# A nanobody against a halobacterial PemK-like, MazF-like toxin

The surface this nanobody covered was mostly loop: a stretch near the target's N-terminus, a second loop farther along, and some neighbouring strand. The target was a PemK-like, MazF-like toxin of a type II toxin-antitoxin system from Halobacteria, or possibly one domain of it. Every structure and binding outcome here was computed, and none was measured.

The target: MTRGQLPNRIRRGDVVWVEDPFGFDASDGTDDPDDHPYVIISTDAHPFHGTEYLAMLITTTERDEAIGVQDTDWEYGSLSKPSYISPWTVVTVKDSALFGYQGQLEPIVVDTAVEQLPPYVGL

The starting nanobody: DVQLVESGGGVVQPGGSLRLSCVASGYTFGIQVMGWYRQAPGKEREKVAHIIPGDPTDYADSAKGRFTISRDESKNTVYLQMNSLRPEDTAAYYCRAIDLDIDEDYWGQGTLVTVSS

This is the structural model for those sequences.
């Protein structure tokens, strides 16, 4: 796919759509995973920045543990449905699997989500 | 160095239309987000619309259905077509451009839109 549908550089706070050509659904006979956007949480300190990023899942499912995304939480961009960041769902996404861009969240929103993660991993 | 020059503002009656233009000049290769903001007297500057990579557009609720943002990359120009104008649309309208390669924001000096009741 051409790069023209994405920022030239992927940055912390970017909200992206991710293609999953290697998902377990294809290998185990189930349907492909639901399409969801992801917020990039890693910085250029990531050892493979530019090729890989850490991201948190965004869904439409409201949960007490999730971080609601308000219209005012965007530097620019939006999502059309009520959206929630799932801090317990952290994945590595490959740059080559990105296919869509929704904008960028404000740093404070990303910080709030990332701050929820340490207790989930024993800190 | 990037400069943004807005044009197309003016005085219109309610229900009228205006088309704003914003021309970007200078080193524009990293400019991947362009948009419009407005500021009415005594109020904070507010988003009107953005155009972002992959051609999604982002509109404030107050603009949806009445305003359309578009871009002509060959002219380094972003437009805001404003239809069904209301007195509350009266404001200075500012063009914003963001160079995503270096995280730099650029703003124009603004163009005044007045919708007389």
């Amino acid at each position: 796919m051409t790069r023209g549908q994405l920022p030239n550089r992927i940055r912390r706070g970017d909200v992206v759509w991710v293609e999953d050509p290697f998902g377990f659904d294809a290998s185990d006979g189930t349907d492909d995973p639901d399409d969801h956007p992801y917020v990039i949480i890693s910085t250029d300190a990531h050892p493979f920045h530019g090729t890989e990023y850490l991201a948190m899942l965004i869904t439409t499912t409201e949960r007490d543990e999730a971080i609601g995304v308000q219209d005012t939480d965007w530097e620019y961009g939006s999502l059309s449905k009520p959206s929630y960041i799932s801090p317990w769902t952290v994945v590595t996404v490959k740059d080559s699997a990105l296919f869509g861009y929704q904008g960028q969240l404000e740093p404070i929103v990303v910080d709030t989500a990332v701050e929820q993660l340490p207790p989930y991993v024993g800190l | 160095d990037v400069q943004l020059v807005e044009s197309g503002g003016g005085v219109v009656q309610p229900g009228g239309s205006l088309r704003l233009s914003c021309v970007a000049s200078g080193y524009t290769f990293g400019i991947q987000v362009m948009g419009w903001y407005r500021q009415a007297p005594g109020k904070e500057r507010e988003k009107v619309a953005h155009i972002i990579p992959g051609d999604p557009t982002d509109y404030a609720d107050s603009a949806k259905g009445r305003f359309t943002i578009s871009r002509d990359e060959s002219k380094n120009t972003v437009y805001l077509q404003m239809n069904s104008l209301r007195p509350e649309d009266t404001a200075a309208y500012y063009c914003r451009a963001i160079d995503l390669d270096i995280d730099e924001d650029y703003w124009g000096q603004g163009t005044l839109v007045t919708v007389s009741s």

I number each chain sequentially, without an antibody scheme. Each trial made one substitution in the nanobody and was compared with the baseline, the best design up to that point.

## Asparagine in place of Gly54

With asparagine in place of Gly54, the nanobody was predicted to underperform the baseline. This CDR2 glycine had only grazed the target's Gly4 and Gln5, yet the variant could not be placed reliably on the target. Perhaps the loop had no room for a side chain.

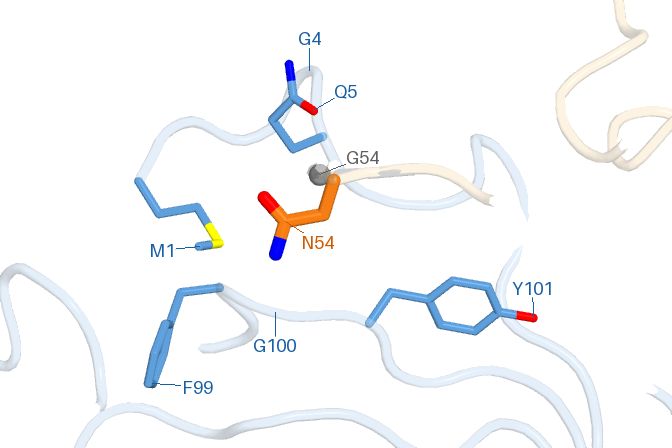
Asparagine in place of Gly54 near the target's Gly4, Gln5 and Tyr101, with the old side chain gray, the new one orange and target residues blue. Only one of the repeated predictions is pictured each time, with dashes for its possible hydrogen bonds; the text follows the consensus of the predictions, so the two can differ.

## Threonine in place of Val33

Introducing threonine in place of Val33 lowered predicted binding sharply. The CDR1 valine had rested against the target's Tyr76, and without it no trustworthy arrangement emerged. Threonine has much the same shape but trades a methyl for a hydroxyl, which probably suited this nonpolar contact poorly.

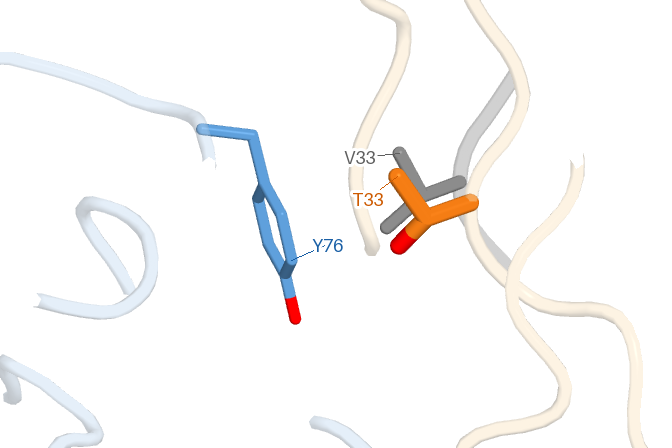
Threonine in place of Val33, with the target's Tyr76.

## Glutamate in place of Asp101

Glutamate in place of Asp101, in CDR3, came out ahead in the prediction and became the baseline. Both acids lay against the target's Asn8, hydrogen-bonded to it, and bonded through their backbone to its Arg9. Elsewhere, the nanobody's Pro53 gained a backbone hydrogen bond with the target's Gln5 and its Pro56 reached the target's Thr2, while its Gln32 lost hold of the target's Pro7 and Asn8. The longer side chain may have let the nanobody settle differently.

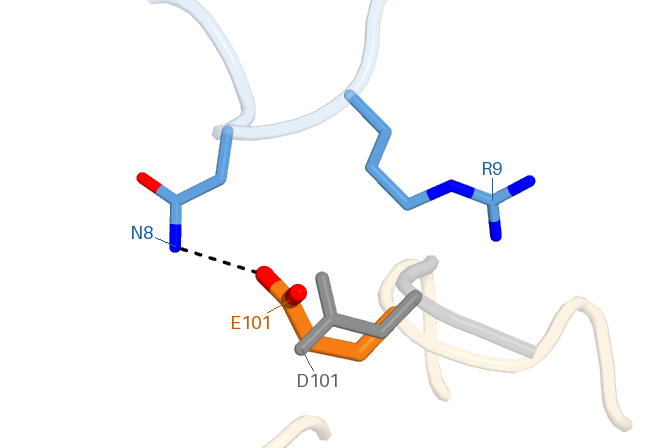
Glutamate in place of Asp101, with the target's Asn8 and Arg9.

## Asparagine in place of Thr57

The variant with asparagine in place of Thr57 lost predicted affinity. The CDR2 threonine had brushed the target's Ser78, whereas asparagine found no steady partner. The nanobody's Pro53 and Pro56 gave up their new contacts and its Gln32 recovered its old ones, suggesting that the previous shift had been undone.

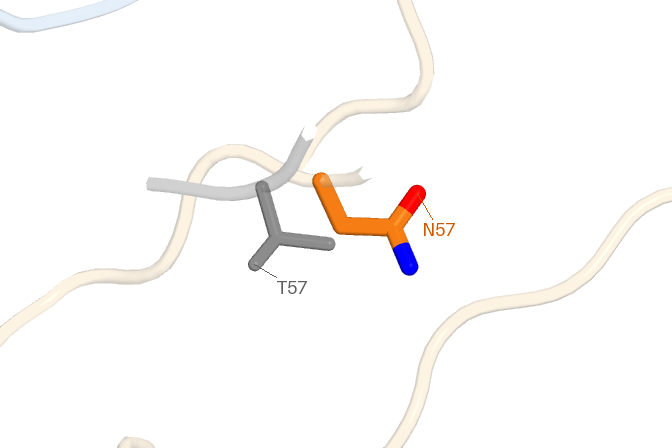
Asparagine in place of Thr57, with no target residue close enough to draw.

## Glutamate in place of Asp58

The computed effect of glutamate in place of Asp58 was a large reduction in binding. This CDR2 aspartate had hydrogen-bonded to the backbone of the target's Gly77. Glutamate still touched that glycine but lost the bond, presumably by overreaching, and new bonds elsewhere to the backbone of the target's Glu75 did not compensate.

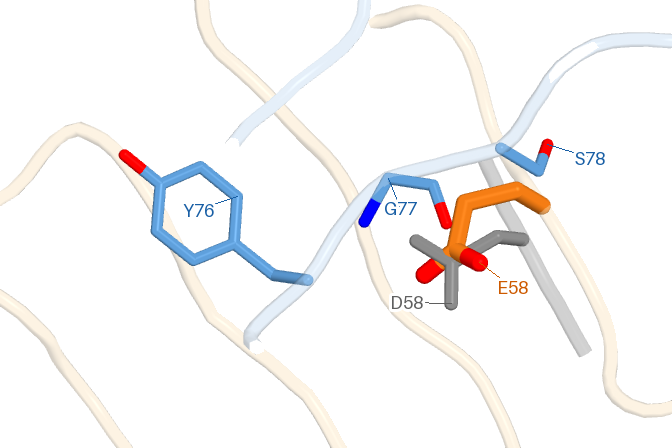
Glutamate in place of Asp58, with the target's Tyr76, Gly77 and Ser78.

## Leucine in place of Ile52

Leucine in place of Ile52 computed as essentially flat for binding, so isoleucine stayed. Both CDR2 side chains nestled against the target's Tyr76, Tyr101 and Gln102, and leucine also reached its Gly77. Nonpolar bulk apparently mattered more than where the chain branched.

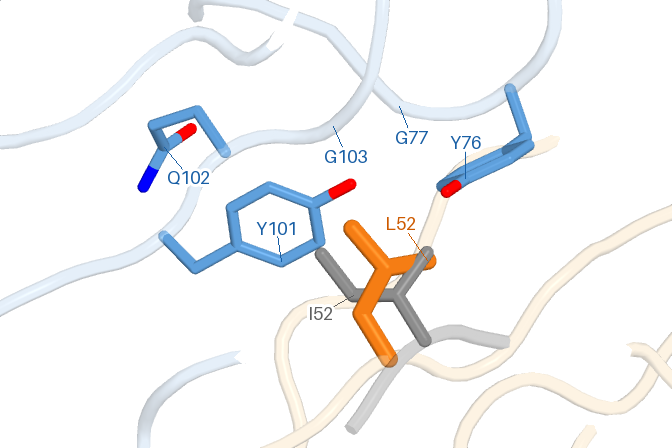
Leucine in place of Ile52, with the target's Tyr76, Gly77, Tyr101 and Gln102.

## Alanine in place of Gly54

Alanine in place of Gly54 was predicted to bind far worse than the baseline. The glycine had just skimmed the target's Gln5, and adding a single methyl left the complex without a dependable model. That suggested either very tight space or a backbone shape that only glycine adopts easily.

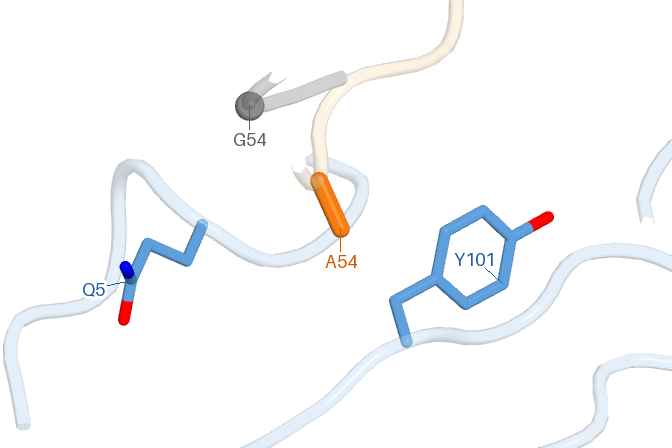
Alanine in place of Gly54, with the target's Gln5 and Tyr101.

## Tyrosine in place of Asp103

Introducing tyrosine in place of Asp103 lowered modelled binding. The CDR3 aspartate had formed salt bridges with the target's Arg9 and Arg11. Tyrosine lay against both and hydrogen-bonded to the Arg9 backbone, but this seemed a poor exchange for the negative charge. CDR2 also lost contacts near the target's N-terminus.

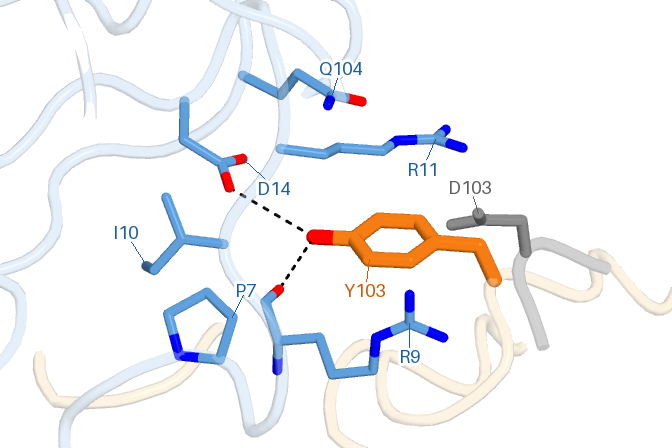
Tyrosine in place of Asp103, with target residues including Arg9 and Arg11.

## Alanine in place of Pro53

Alanine in place of Pro53 finished ahead in the prediction and was carried forward. It gave up the proline's packing against the target's Gln5 and Tyr101 but kept the backbone bond to Gln5. The nanobody's Gln32 gained a hydrogen bond to that same residue's backbone, and its Thr57 gained one to the target's Ser78, although its Arg96 lost a salt bridge with the target's Glu75. Removing the rigid ring may have let CDR2 fit more comfortably.

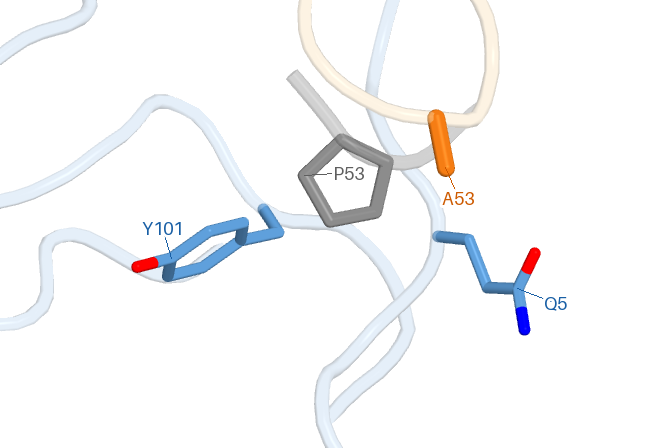
Alanine in place of Pro53, with the target's Gln5 and Tyr101.

## Aspartate in place of Gly54

With aspartate in place of Gly54, predicted affinity fell steeply. Glycine had lightly touched the target from Thr2 to Gln5. Aspartate made no lasting contact, and the nanobody's Gln32 and Ala53 both lost their bonds to the target's Gln5. Since polar, nonpolar and charged replacements had all fared worse, the likely problem was having a side chain at all.

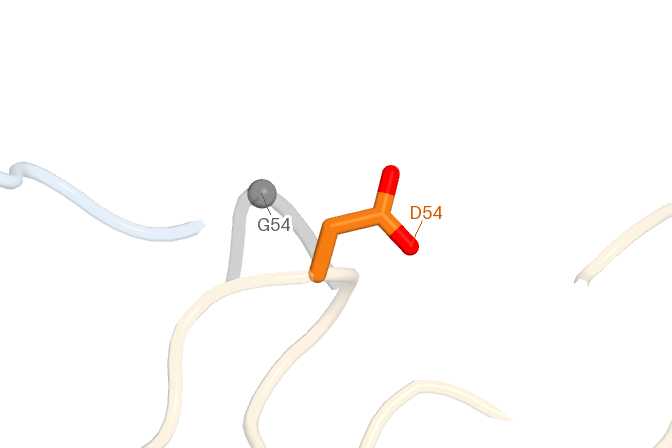
Aspartate in place of Gly54, with the old binder laid onto the new pose and no target residue close enough to draw.

## Arginine in place of Leu100

The computed effect of arginine in place of Leu100 was an improvement, and this became the baseline. The CDR3 leucine had leaned on the target's Pro7 and Tyr101. Arginine kept the Pro7 contact, formed a salt bridge with the target's Asp14, and hydrogen-bonded to its Tyr76, Tyr101 and the backbone of Arg9. This network apparently outweighed the cost of lying against the target's positively charged Arg11.

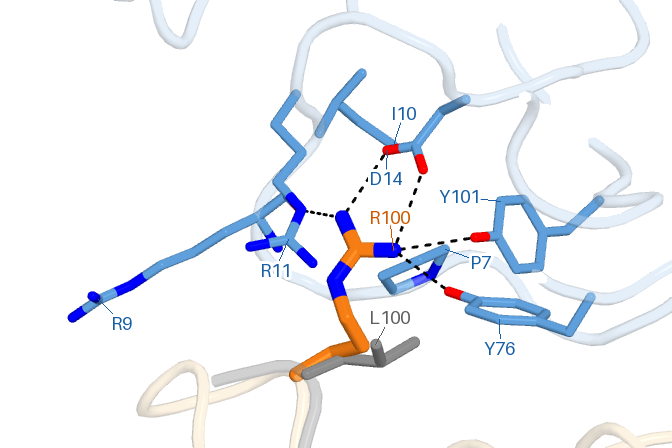
Arginine in place of Leu100, with the target's Pro7, Arg9, Arg11, Asp14, Tyr76 and Tyr101.

## Alanine in place of Asp103

Alanine in place of Asp103 computed as strongly negative for binding. The salt bridge with the target's Arg11 dwindled to a glancing touch, and CDR2 lost contacts too, although the nanobody's Glu101 gained a salt bridge with the target's Arg9. As with tyrosine, the missing charge was a plausible cause.

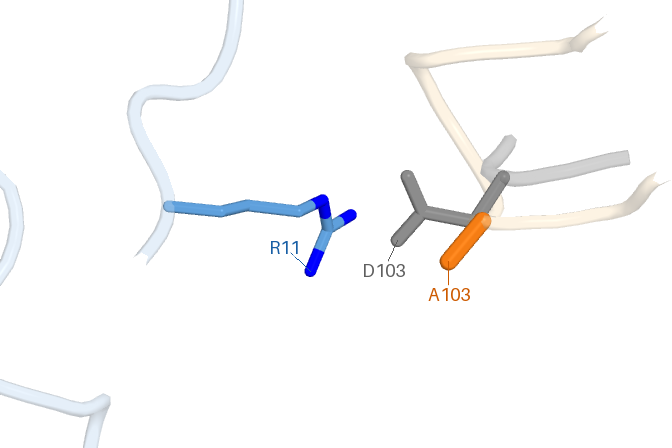
Alanine in place of Asp103, with the target's Arg11.

## Glutamate in place of Asp55

The variant with glutamate in place of Asp55 was predicted to trail the baseline. Both acids, at this CDR2 position, only grazed the target's Thr2, so the contacts offered no explanation.

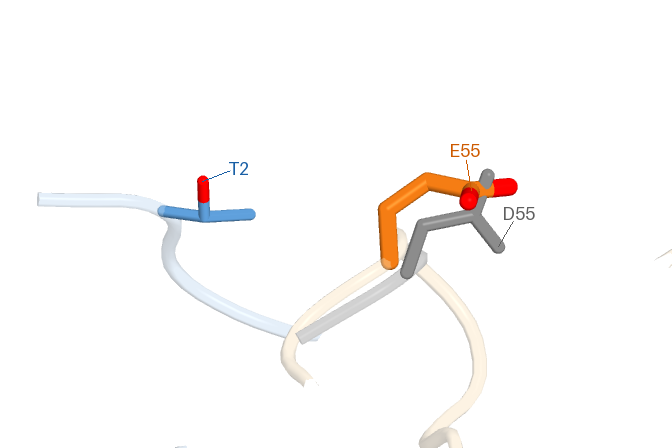
Glutamate in place of Asp55, with the target's Thr2.

## Asparagine in place of Arg96

Introducing asparagine in place of Arg96 weakened predicted binding. The arginine, at the base of CDR3, had only brushed the target's Glu75, and asparagine had no steady contact. The nanobody's Ala53 also lost its bond to the target's Gln5, so the arginine may have helped indirectly to position the loops.

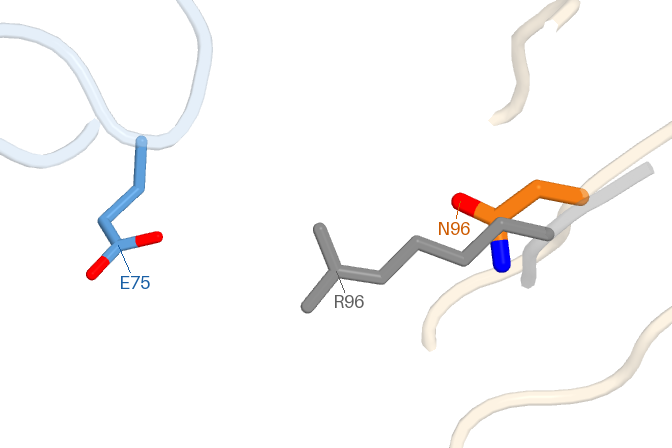
Asparagine in place of Arg96, with the target's Glu75.

## Glutamate in place of Phe29

Glutamate in place of Phe29 came out about level in the prediction and was not kept. Neither residue at this CDR1 position made steady contact with the target, which probably explained why so drastic a chemical change mattered so little.

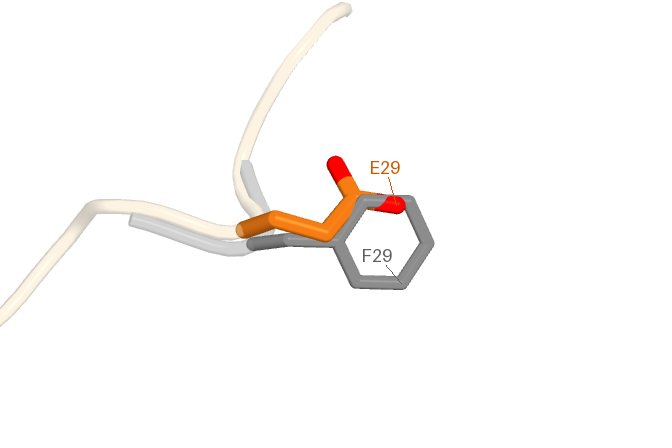
Glutamate in place of Phe29, with no target residue close enough to draw.

## Serine in place of Asp58

With serine in place of Asp58, the nanobody lost much of its predicted affinity. Serine, like glutamate before it, touched the target's Gly77 without bonding to its backbone. A shorter and a longer side chain had now both missed that bond, suggesting that it needed aspartate's particular geometry.

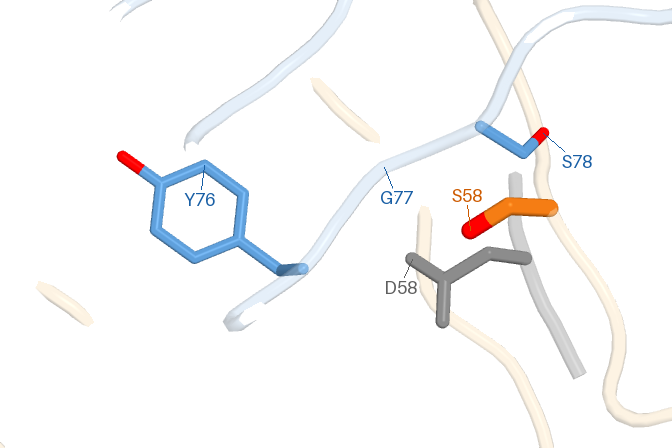
Serine in place of Asp58, with the target's Tyr76, Gly77 and Ser78.

## Valine in place of Thr57

The computed effect of valine in place of Thr57 was roughly neutral, and threonine remained. The hydrogen bond to the target's Ser78 came from the nanobody's backbone and survived the change. Given the earlier asparagine result, a compact, branched shape may have counted for more than the hydroxyl.

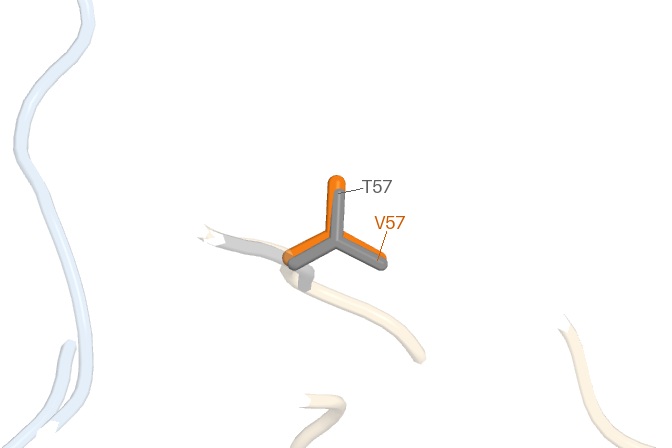
Valine in place of Thr57, with no target residue close enough to draw.

## Leucine in place of Val33

Leucine in place of Val33 computed as markedly negative for binding. It still touched the target's Tyr76, but the nanobody's Asp58 lost its bond to the target's Gly77, and the framework's Lys64 lost a salt bridge with the target's Asp71. Extra bulk probably displaced its neighbours, so this position seemed sensitive to size as well as polarity.

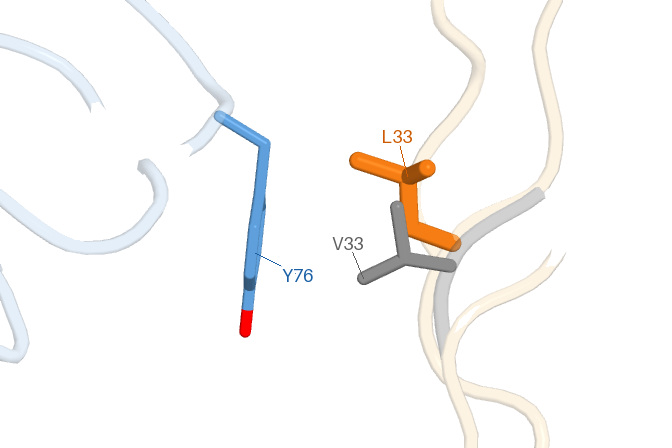
Leucine in place of Val33, with the target's Tyr76.

## What this target wanted

The best design carried alanine in place of Pro53, arginine in place of Leu100 and glutamate in place of Asp101. It was predicted to bind far better than the starting nanobody, with a confidently modelled interface.

Its sequence: DVQLVESGGGVVQPGGSLRLSCVASGYTFGIQVMGWYRQAPGKEREKVAHIIAGDPTDYADSAKGRFTISRDESKNTVYLQMNSLRPEDTAAYYCRAIDREIDEDYWGQGTLVTVSS

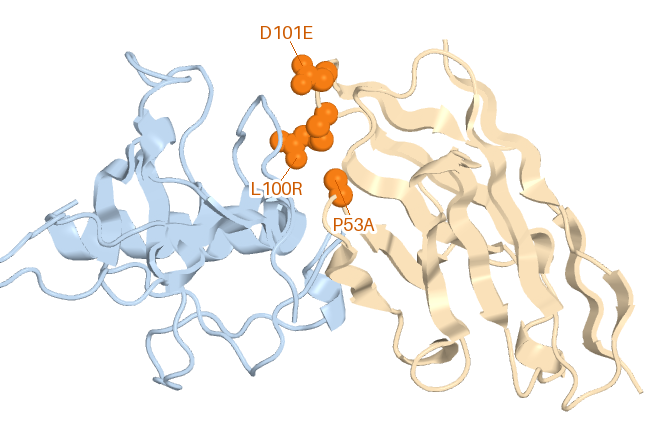
The whole final complex, with the target pale blue, the nanobody pale orange and the side chains that differ from the start as orange spheres.

Around the target's Tyr76, the predictions favored close packing by the nanobody's Val33, His50, Ile52 and Ile98. Position 33 preferred small, nonpolar valine, while position 52 accepted leucine too. Next door, they favored aspartate at nanobody position 58, bonded to the backbone of the target's Gly77.

Along the target's N-terminal loop, they favored alanine at nanobody position 53 and glycine at 54. In CDR3, they favored arginine at 100 to reach the target's Asp14 and both tyrosines, glutamate at 101 against its Asn8, and aspartate at 103 facing its Arg11.

In the nanobody, the predictions argued against adding a side chain at 54, adding bulk or polarity at 33, changing the reach of Asp58 or removing the charge at 103. Even lightly engaged residues such as Asp55 and Arg96 were better left alone.